The target was GrpE, a nucleotide exchange factor for the chaperone DnaK, here from a bacterium of the PVC group. The site was a largely helical, hydrophobic surface with a short loop at one end, and the binder was a three-helix miniprotein of 65 residues.

Target sequence: MVDKDEEQIKQNVEEDLSSTVEQTGEENIEFPSAPNHPKQVLVTDEELKALKKEATEYKDKYLRLLADSENARKRLQKERQEISRYALENMVVDFLKPLDNLENALKFAQGMSDEVKNWAFGFQMILTQFKDVLASNGITALESQGTFFDPHLHEAIEMVETDSYAPGIIVEENVRGYKMGDRMIRPARVKVAKAISAIDPQDKSELNENN

Starting binder: SFEEFLKLLKRLGLSSLVSFFESFGEYFEAFKKSSDDEEAKVFREVFREIFRSFQEAFEKFERSL

In silico complex, binder last:
């Protein structure tokens, strides 16, 4: 018999059994078992080889399923992160007006009693925490006052004649702008410096006469 | 409700915002119980409207889901 599929042939050396009789047509022959020893069953080398092949196929299928499961988990985690980011972006758009009103109320509080200013201070600290949370999610306020006007970031609502700032510098932010990464959520609404117009001497004389 | 809003934020993975809204609500409740300074009363009404505006934005966002 050349089927050397290493089945549990009991050779008196290590494998315990050597069967010189192939019982064709018999599928399960049980050897007498001794106490504390596993039972032995005669199988053909073809049957043992098929069982080992099936076990290997199940092992390979199991390992493939594990890999597929891990890849699916990673994909779902990425999708969850993207959904959270889009949800935050959409929610922020709806919260911008209340947020503006909150900031304005805190500014007005600075002109009120000491009791109101003390309470406003605590609300300001909480507002700062909110802004920090937004920033940690990539949502940041645009830089406005003291920077050059940028039509991609800002919307000019008024040009202010002044010599306190160079022309094109933002002198006042009226509505705060926000971005998320490279995406604009809302432009800032600002007042921009412009050069003081030269007054026609004739017009200046007329103005003085009217005073 | 406010509690349902907080649960939604947690479900969306926005737990950092939960801390903000909890802090804001708790601080505002303490403020509502503060003294009778007339300017404090005006300030409380302004903040009540702001808090209601946050709730309205939440309800709008929740309906959009």
């Amino acid at each position: 018999m050349v089927d050397k599929d290493e089945e549990q042939i009991k050779q008196n050396v290590e494998e315990d059994l050597s069967s010189t009789v192939e019982q064709t047509g018999e599928e399960n022959i049980e050897f007498p078992s001794a106490p504390n020893h596993p039972k032995q069953v005669l199988v053909t080398d073809e049957e043992l080889k098929a069982l080992k092949k099936e076990a290997t196929e199940y092992k390979d299928k199991y390992l493939r399923l594990l890999a597929d499961s891990e890849n699916a988990r990673k994909r779902l985690q990425k999708e969850r992160q993207e959904i959270s980011r889009y949800a935050l972006e959409n929610m922020v758009v709806d919260f911008l007006k209340p947020l503006d009103n909150l900031e304005n109320a805190l500014k007005f509080a600075q002109g009120m009693s000491d009791e109101v200013k003390n309470w406003a201070f605590g609300f300001q600290m909480i507002l700062t925490q909110f802004k920090d949370v937004l920033a940690s999610n990539g949502i940041t306020a645009l830089e406005s006052q003291g920077t050059f006007f940028d039509p991609h970031l800002h919307e000019a609502i008024e040009m202010v004649e002044t010599d306190s700032y160079a022309p094109g510098i933002i002198v006042e932010e009226n509505v705060r702008g926000y971005k998320m990464g490279d995406r604009m959520i809302r432009p800032a609404r600002v007042k921009v410096a412009k050069a003081i117009s030269a007054i026609d001497p004739q017009d200046k004389s007329e103005l003085n006469e009217n005073n | 409700s406010f509690e349902e809003f907080l649960k939604l934020l947690k479900r969306l993975g926005l737990s950092s915002l939960v801390s903000f809204f909890e802090s804001f609500g708790e601080y505002f409740e303490a403020f509502k119980k503060s003294s009778d300074d007339e300017e404090a009363k005006v300030f409380r009404e302004v903040f009540r409207e702001i808090f209601r505006s946050f709730q309205e934005a939440f309800e709008k966002f929740e309906r959009s889901l």

All structures and effects on binding were computed, not measured. Below, residues numbered up to 65 belong to the binder, and those from 80 upward to the target.

The first round changed leucine 12 to phenylalanine and phenylalanine 28 to tyrosine, and was predicted to be neutral. Position 12, in the first helix, lost its backbone hydrogen bond to Ser84 and its packing on Ala87, suggesting that both were dispensable. Tyr28, in the second helix, stayed against Phe123. The starting design remained the parent, the best so far and the basis for further changes.

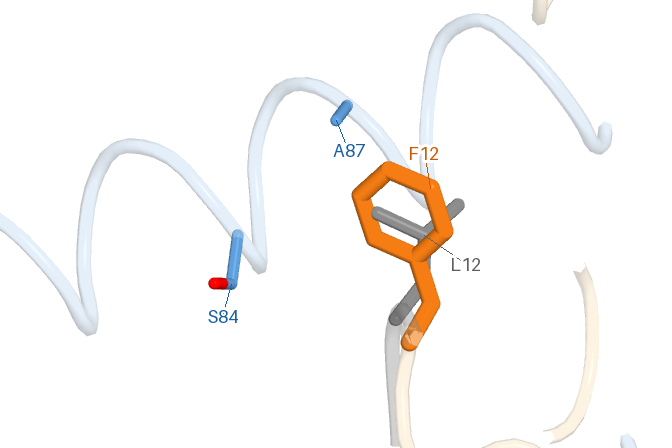
Leucine 12 to phenylalanine near Ser84 and Ala87, with the old side chain gray, the new one orange and target residues blue. The close-ups each come from a single predicted structure, whose polar contacts are dashed; only those that persist from model to model count as bonds in the text.

Changing phenylalanine 24 to glycine, phenylalanine 43 to tyrosine and phenylalanine 54 to lysine scored far below the parent. No reliable complex emerged. The original rings, on the second and third helices, had covered hydrophobic residues including Leu102, Val116 and Phe95, so a cavity, a hydroxyl or a buried charge could each have been responsible.

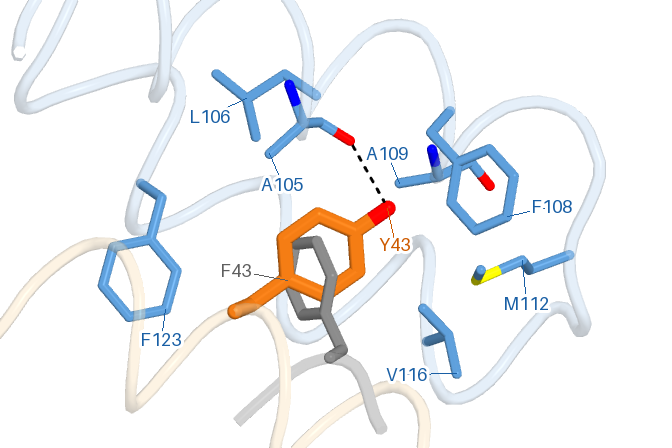
Phenylalanine 43 to tyrosine near Ala109, Val116 and Phe123.

Glycine 13 to isoleucine with leucine 14 to tyrosine scored level with the parent and was not kept. In this loop, Ile13 reached Leu88 and Met91 while position 14 let go of Leu88, so one contact may have replaced the other.

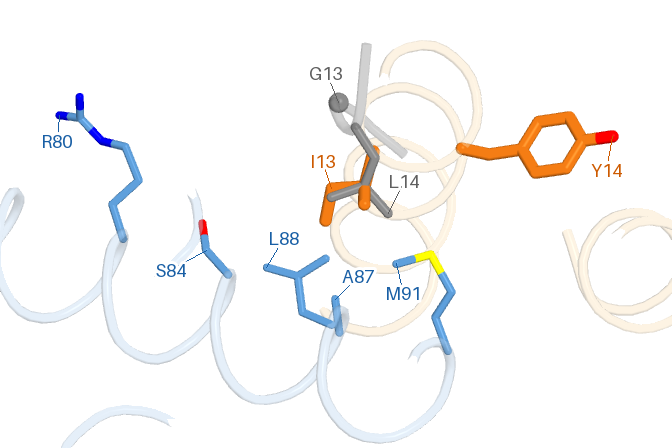
Glycine 13 to isoleucine and leucine 14 to tyrosine near Ser84, Leu88 and Met91.

Serine 35 to histidine with phenylalanine 43 to leucine was predicted to be deleterious. His35, in the second loop, still hydrogen-bonded to Glu115 and added Trp119. Leu43, however, retained only Ala109, giving up Ala105, Val116 and Ala120, and probably underfilled the pocket.

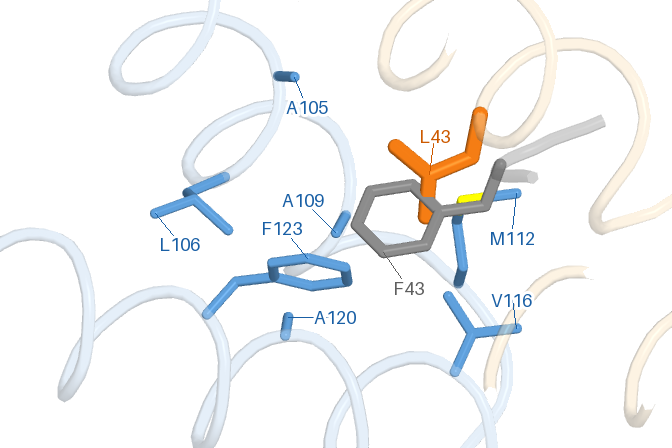
Phenylalanine 43 to leucine near Ala105, Ala109, Val116 and Ala120.

The next round, tyrosine 27 to phenylalanine and glutamate 39 to alanine, scored below the parent. Phe27 preserved the ring's packing but could not hydrogen-bond to the Trp119 backbone. Ala39, early in the third helix, lost both the packing on Met112 and a hydrogen bond to the Ser113 backbone. Either position could have explained the drop.

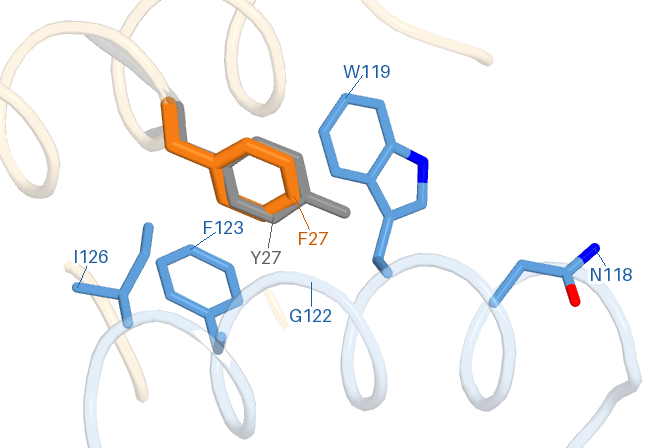
Tyrosine 27 to phenylalanine near Trp119, Gly122, Phe123 and Ile126.

Phenylalanine 20 to leucine, phenylalanine 43 to tyrosine and phenylalanine 54 to aspartate together were predicted to be strongly deleterious. The binder could not be placed with confidence. Phe20 had lain against Ile126 and Phe130. As in the second round, a charge replaced the ring covering Phe95, Pro98 and Leu99, a plausible cause, although the two rounds also shared Tyr43.

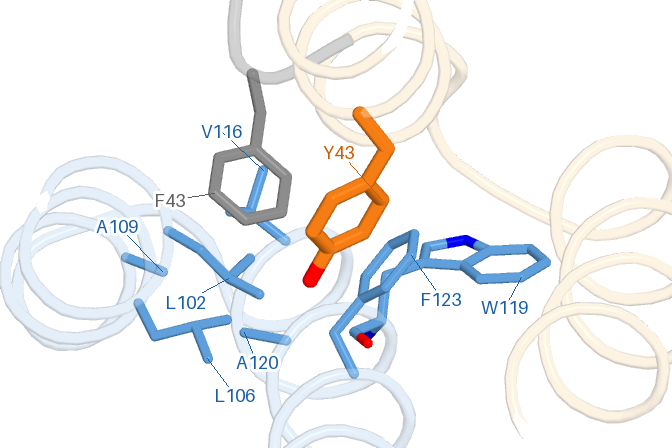
Phenylalanine 43 to tyrosine near Leu106, Ala109 and Val116, with the variant laid onto the parent's pose.

Changing phenylalanine 24 to tryptophan, phenylalanine 31 to leucine and phenylalanine 47 to methionine scored above the parent and replaced it. Trp24 and Met47 both packed on Leu102 and Phe123, while Leu31 maintained contact with Trp119 and Phe123. Positions 24 and 47 touched fewer residues than before, but Phe43 gained Leu106 and Trp119, and Asp37 moved away from the like-charged Glu115. The hydrophobic cluster may have fitted better as a whole, though no single change could be credited.

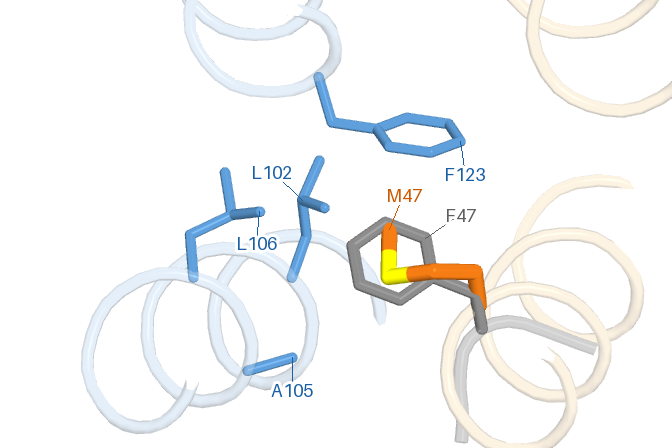
Phenylalanine 47 to methionine near Leu102, Ala105, Leu106 and Phe123.

Serine 53 to glycine with phenylalanine 58 to tyrosine was predicted to be beneficial and became the new parent. In the third helix, Gly53 merely grazed Pro98, where serine had packed, and Tyr58 kept Phe95 but left Met91. Elsewhere, Leu12 settled on Ala87. These contacts did not readily explain the gain.

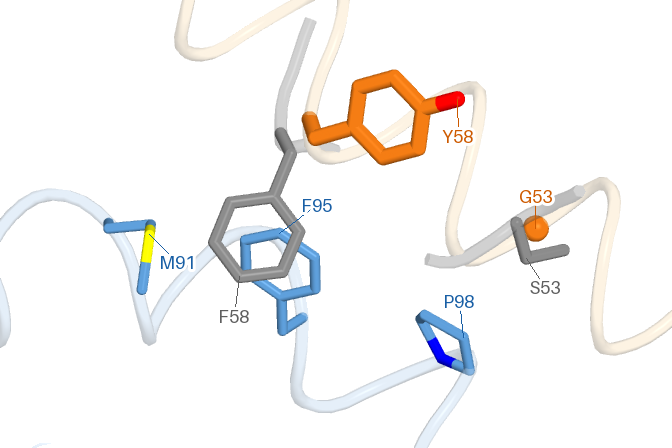
Phenylalanine 58 to tyrosine and serine 53 to glycine near Met91, Phe95 and Pro98.

A round of lysine 7 to arginine, arginine 44 to leucine and tyrosine 58 to threonine scored far below the parent. Position 7 stayed clear of the target, the small Thr58 hardly reached Phe95, and Leu44 formed a new contact with Trp119. The binder shifted, detaching Leu12 and Leu14 from Ser84, Ala87 and Leu88.

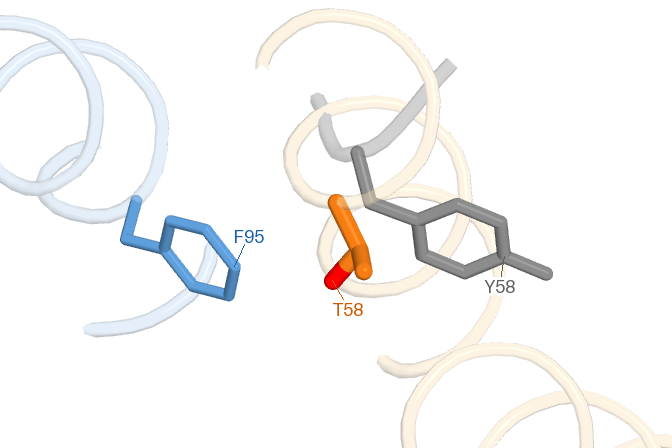
Tyrosine 58 to threonine beside Phe95.

Alanine 40 to glycine with arginine 44 to leucine was predicted to be strongly deleterious. Leu44 again met Trp119, and the binder shifted with the same losses at Leu12 and Leu14. Position 40 only brushed the target in either form, but glycine may have weakened the third helix.

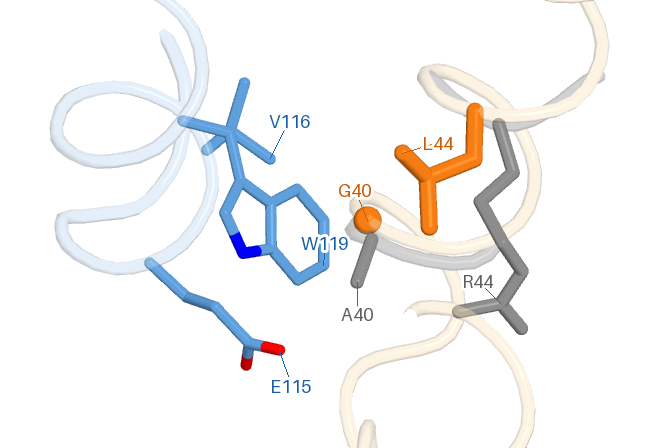
Alanine 40 to glycine and arginine 44 to leucine near Glu115, Val116 and Trp119.

Serine 23 to asparagine, phenylalanine 28 to histidine and arginine 44 to leucine scored below the parent. Positions 23 and 28 lost faint contacts with Ile126 and Phe123, respectively. Leu44 packed on Trp119 and Phe123, and Leu14 moved from Leu88 toward Phe130 and Val133. Although never tested alone, Leu44 accompanied a shift each time, suggesting that its new packing pulled the binder out of register.

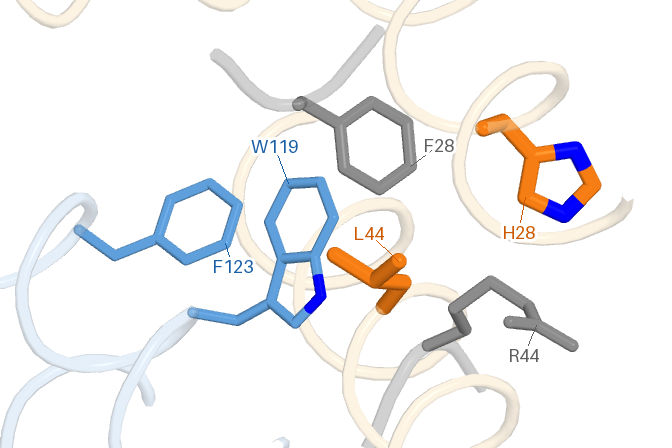
Arginine 44 to leucine and phenylalanine 28 to histidine near Trp119 and Phe123.

The loop changes leucine 14 to methionine, serine 34 to lysine and aspartate 37 to serine scored far below the parent. Met14 traded Ser84 for Met91, Lys34 stayed on Trp119, and Ser37 remained marginal. Tyr27 and Ala30 both stopped packing on Trp119, so the altered second loop may have disturbed the fit around that ring.

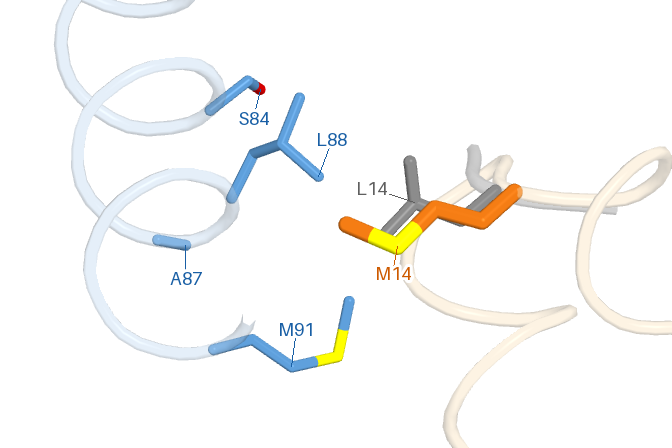
Leucine 14 to methionine near Ser84, Leu88 and Met91.

Leucine 17 to tyrosine with phenylalanine 28 to glutamate was predicted to be deleterious. Tyr17, in the second helix, kept Phe130 and Val133, added Leu88, Met91 and Leu134, and hydrogen-bonded to Asn137. Glu28 still only skimmed Phe123. Crowding by the larger ring, or a charge beside the hydrophobic cluster, may have outweighed the added contacts.

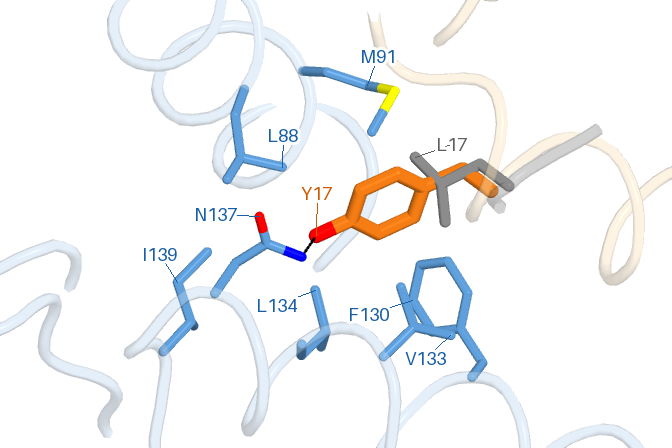
Leucine 17 to tyrosine near Met91, Phe130, Val133 and Asn137.

Tyrosine 27 to phenylalanine with phenylalanine 28 to tyrosine was predicted to be neutral, leaving the parent in place. Position 28 remained peripheral, and Phe27 kept its packing without the hydrogen bond to Trp119. That bond thus seemed expendable, which pointed to Ala39 as the likelier cost in the fifth round, albeit on a different parent.

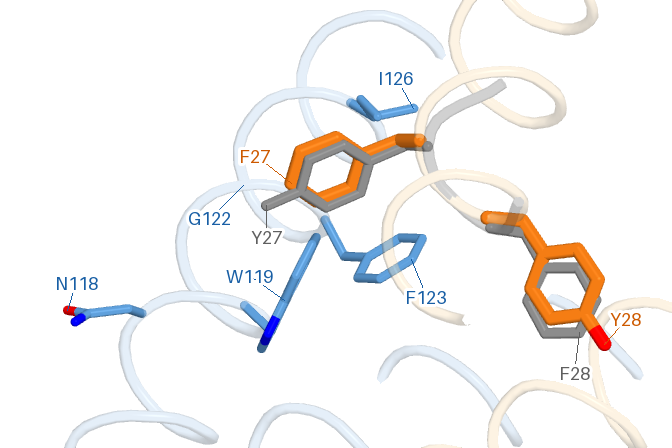
Tyrosine 27 to phenylalanine and phenylalanine 28 to tyrosine near Trp119, Phe123 and Ile126.

Changing leucine 14 to histidine, tyrosine 27 to aspartate and leucine 31 to glutamate scored far below the parent. His14 left Ser84 and Leu88 for Val133, and neither acidic residue held a steady contact. The Trp119 and Phe123 rings lost two hydrophobic partners, probably because carboxylates are costly to remove from water.

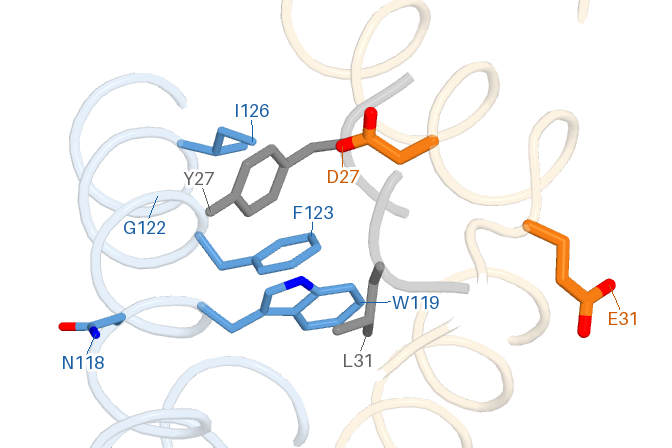
Tyrosine 27 to aspartate and leucine 31 to glutamate near Trp119, Phe123 and Ile126.

Serine 16 to asparagine with phenylalanine 43 to glutamate was predicted to be strongly deleterious. Position 16 stayed on Val133. Glu43 touched only Met112 and Val116, abandoning Leu106, Ala109, Trp119, Ala120 and Phe123, which made the vacated nonpolar pocket the likely cause.

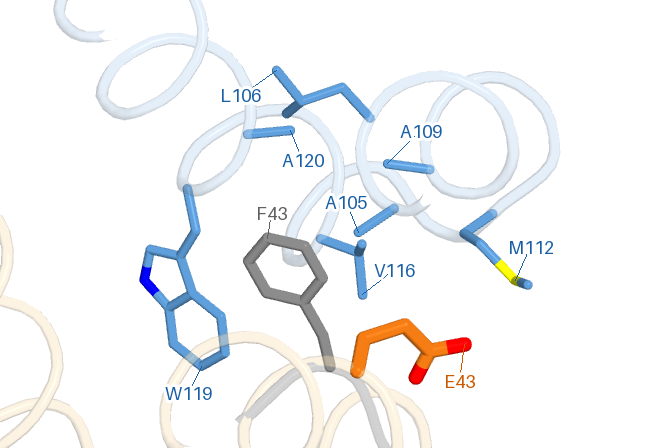
Phenylalanine 43 to glutamate near Leu106, Met112, Val116 and Trp119.

Leucine 31 to aspartate with glutamate 39 to lysine scored far below the parent. The model found no dependable binding arrangement. Asp31 put a charge where leucine had met Trp119 and Phe123, while Lys39 could not accept the hydrogen bond from the Ser113 backbone. Both may have contributed.

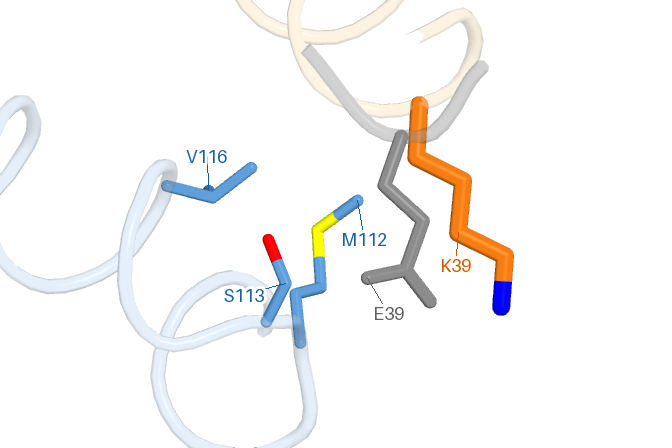
Glutamate 39 to lysine near Met112, Ser113 and Val116.

Leucine 14 to methionine, tryptophan 24 to phenylalanine and methionine 47 to phenylalanine scored below the parent. Met14 added Ala87, and the restored rings regained Ile126, Ala105 and Leu106. However, Phe43 lost Leu106, and Asp37 again approached Glu115. This supported the value of Trp24 and Met47 as a pair, though Met14 might have shared the blame.

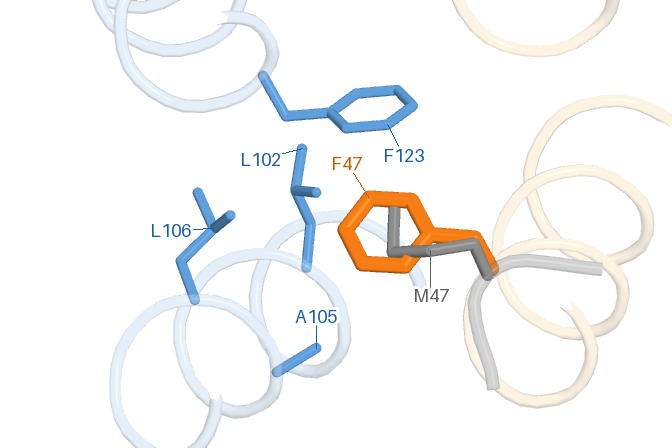
Methionine 47 to phenylalanine near Leu102, Ala105, Leu106 and Phe123.

The best design came from the eighth round and carried Trp24, Leu31, Met47, Gly53 and Tyr58. It scored far above the starting binder, with a confidently predicted interface.

Final binder: SFEEFLKLLKRLGLSSLVSFFESWGEYFEALKKSSDDEEAKVFREVMREIFRGFQEAYEKFERSL

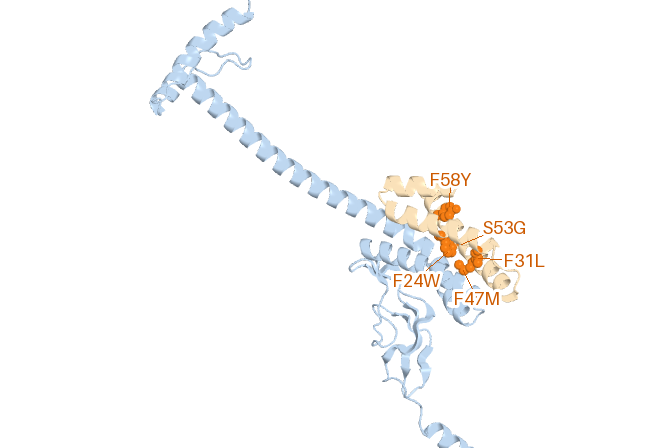
The final complex, with the target pale blue, the binder pale orange and side chains that differ from the start as orange spheres.

Overall, the predictions favored a well-fitted hydrophobic face over simply adding contacts. Around the target's Leu102, Trp119 and Phe123, they preferred phenylalanine at binder position 43, an aromatic ring at 27, and the combination of Trp24, Leu31 and Met47. The best design also covered Phe95 with rings at 21, 54 and 58, and Phe130 with Leu17 and Phe20. At the rim, Glu39 appeared worth keeping against the Ser113 backbone, while Lys60 formed a salt bridge with Asp94 that was never tested. The predictions disfavored variants with charges at 27, 31, 43 or 54, smaller side chains at 43 or 58, or leucine at 44, although these always came with other changes.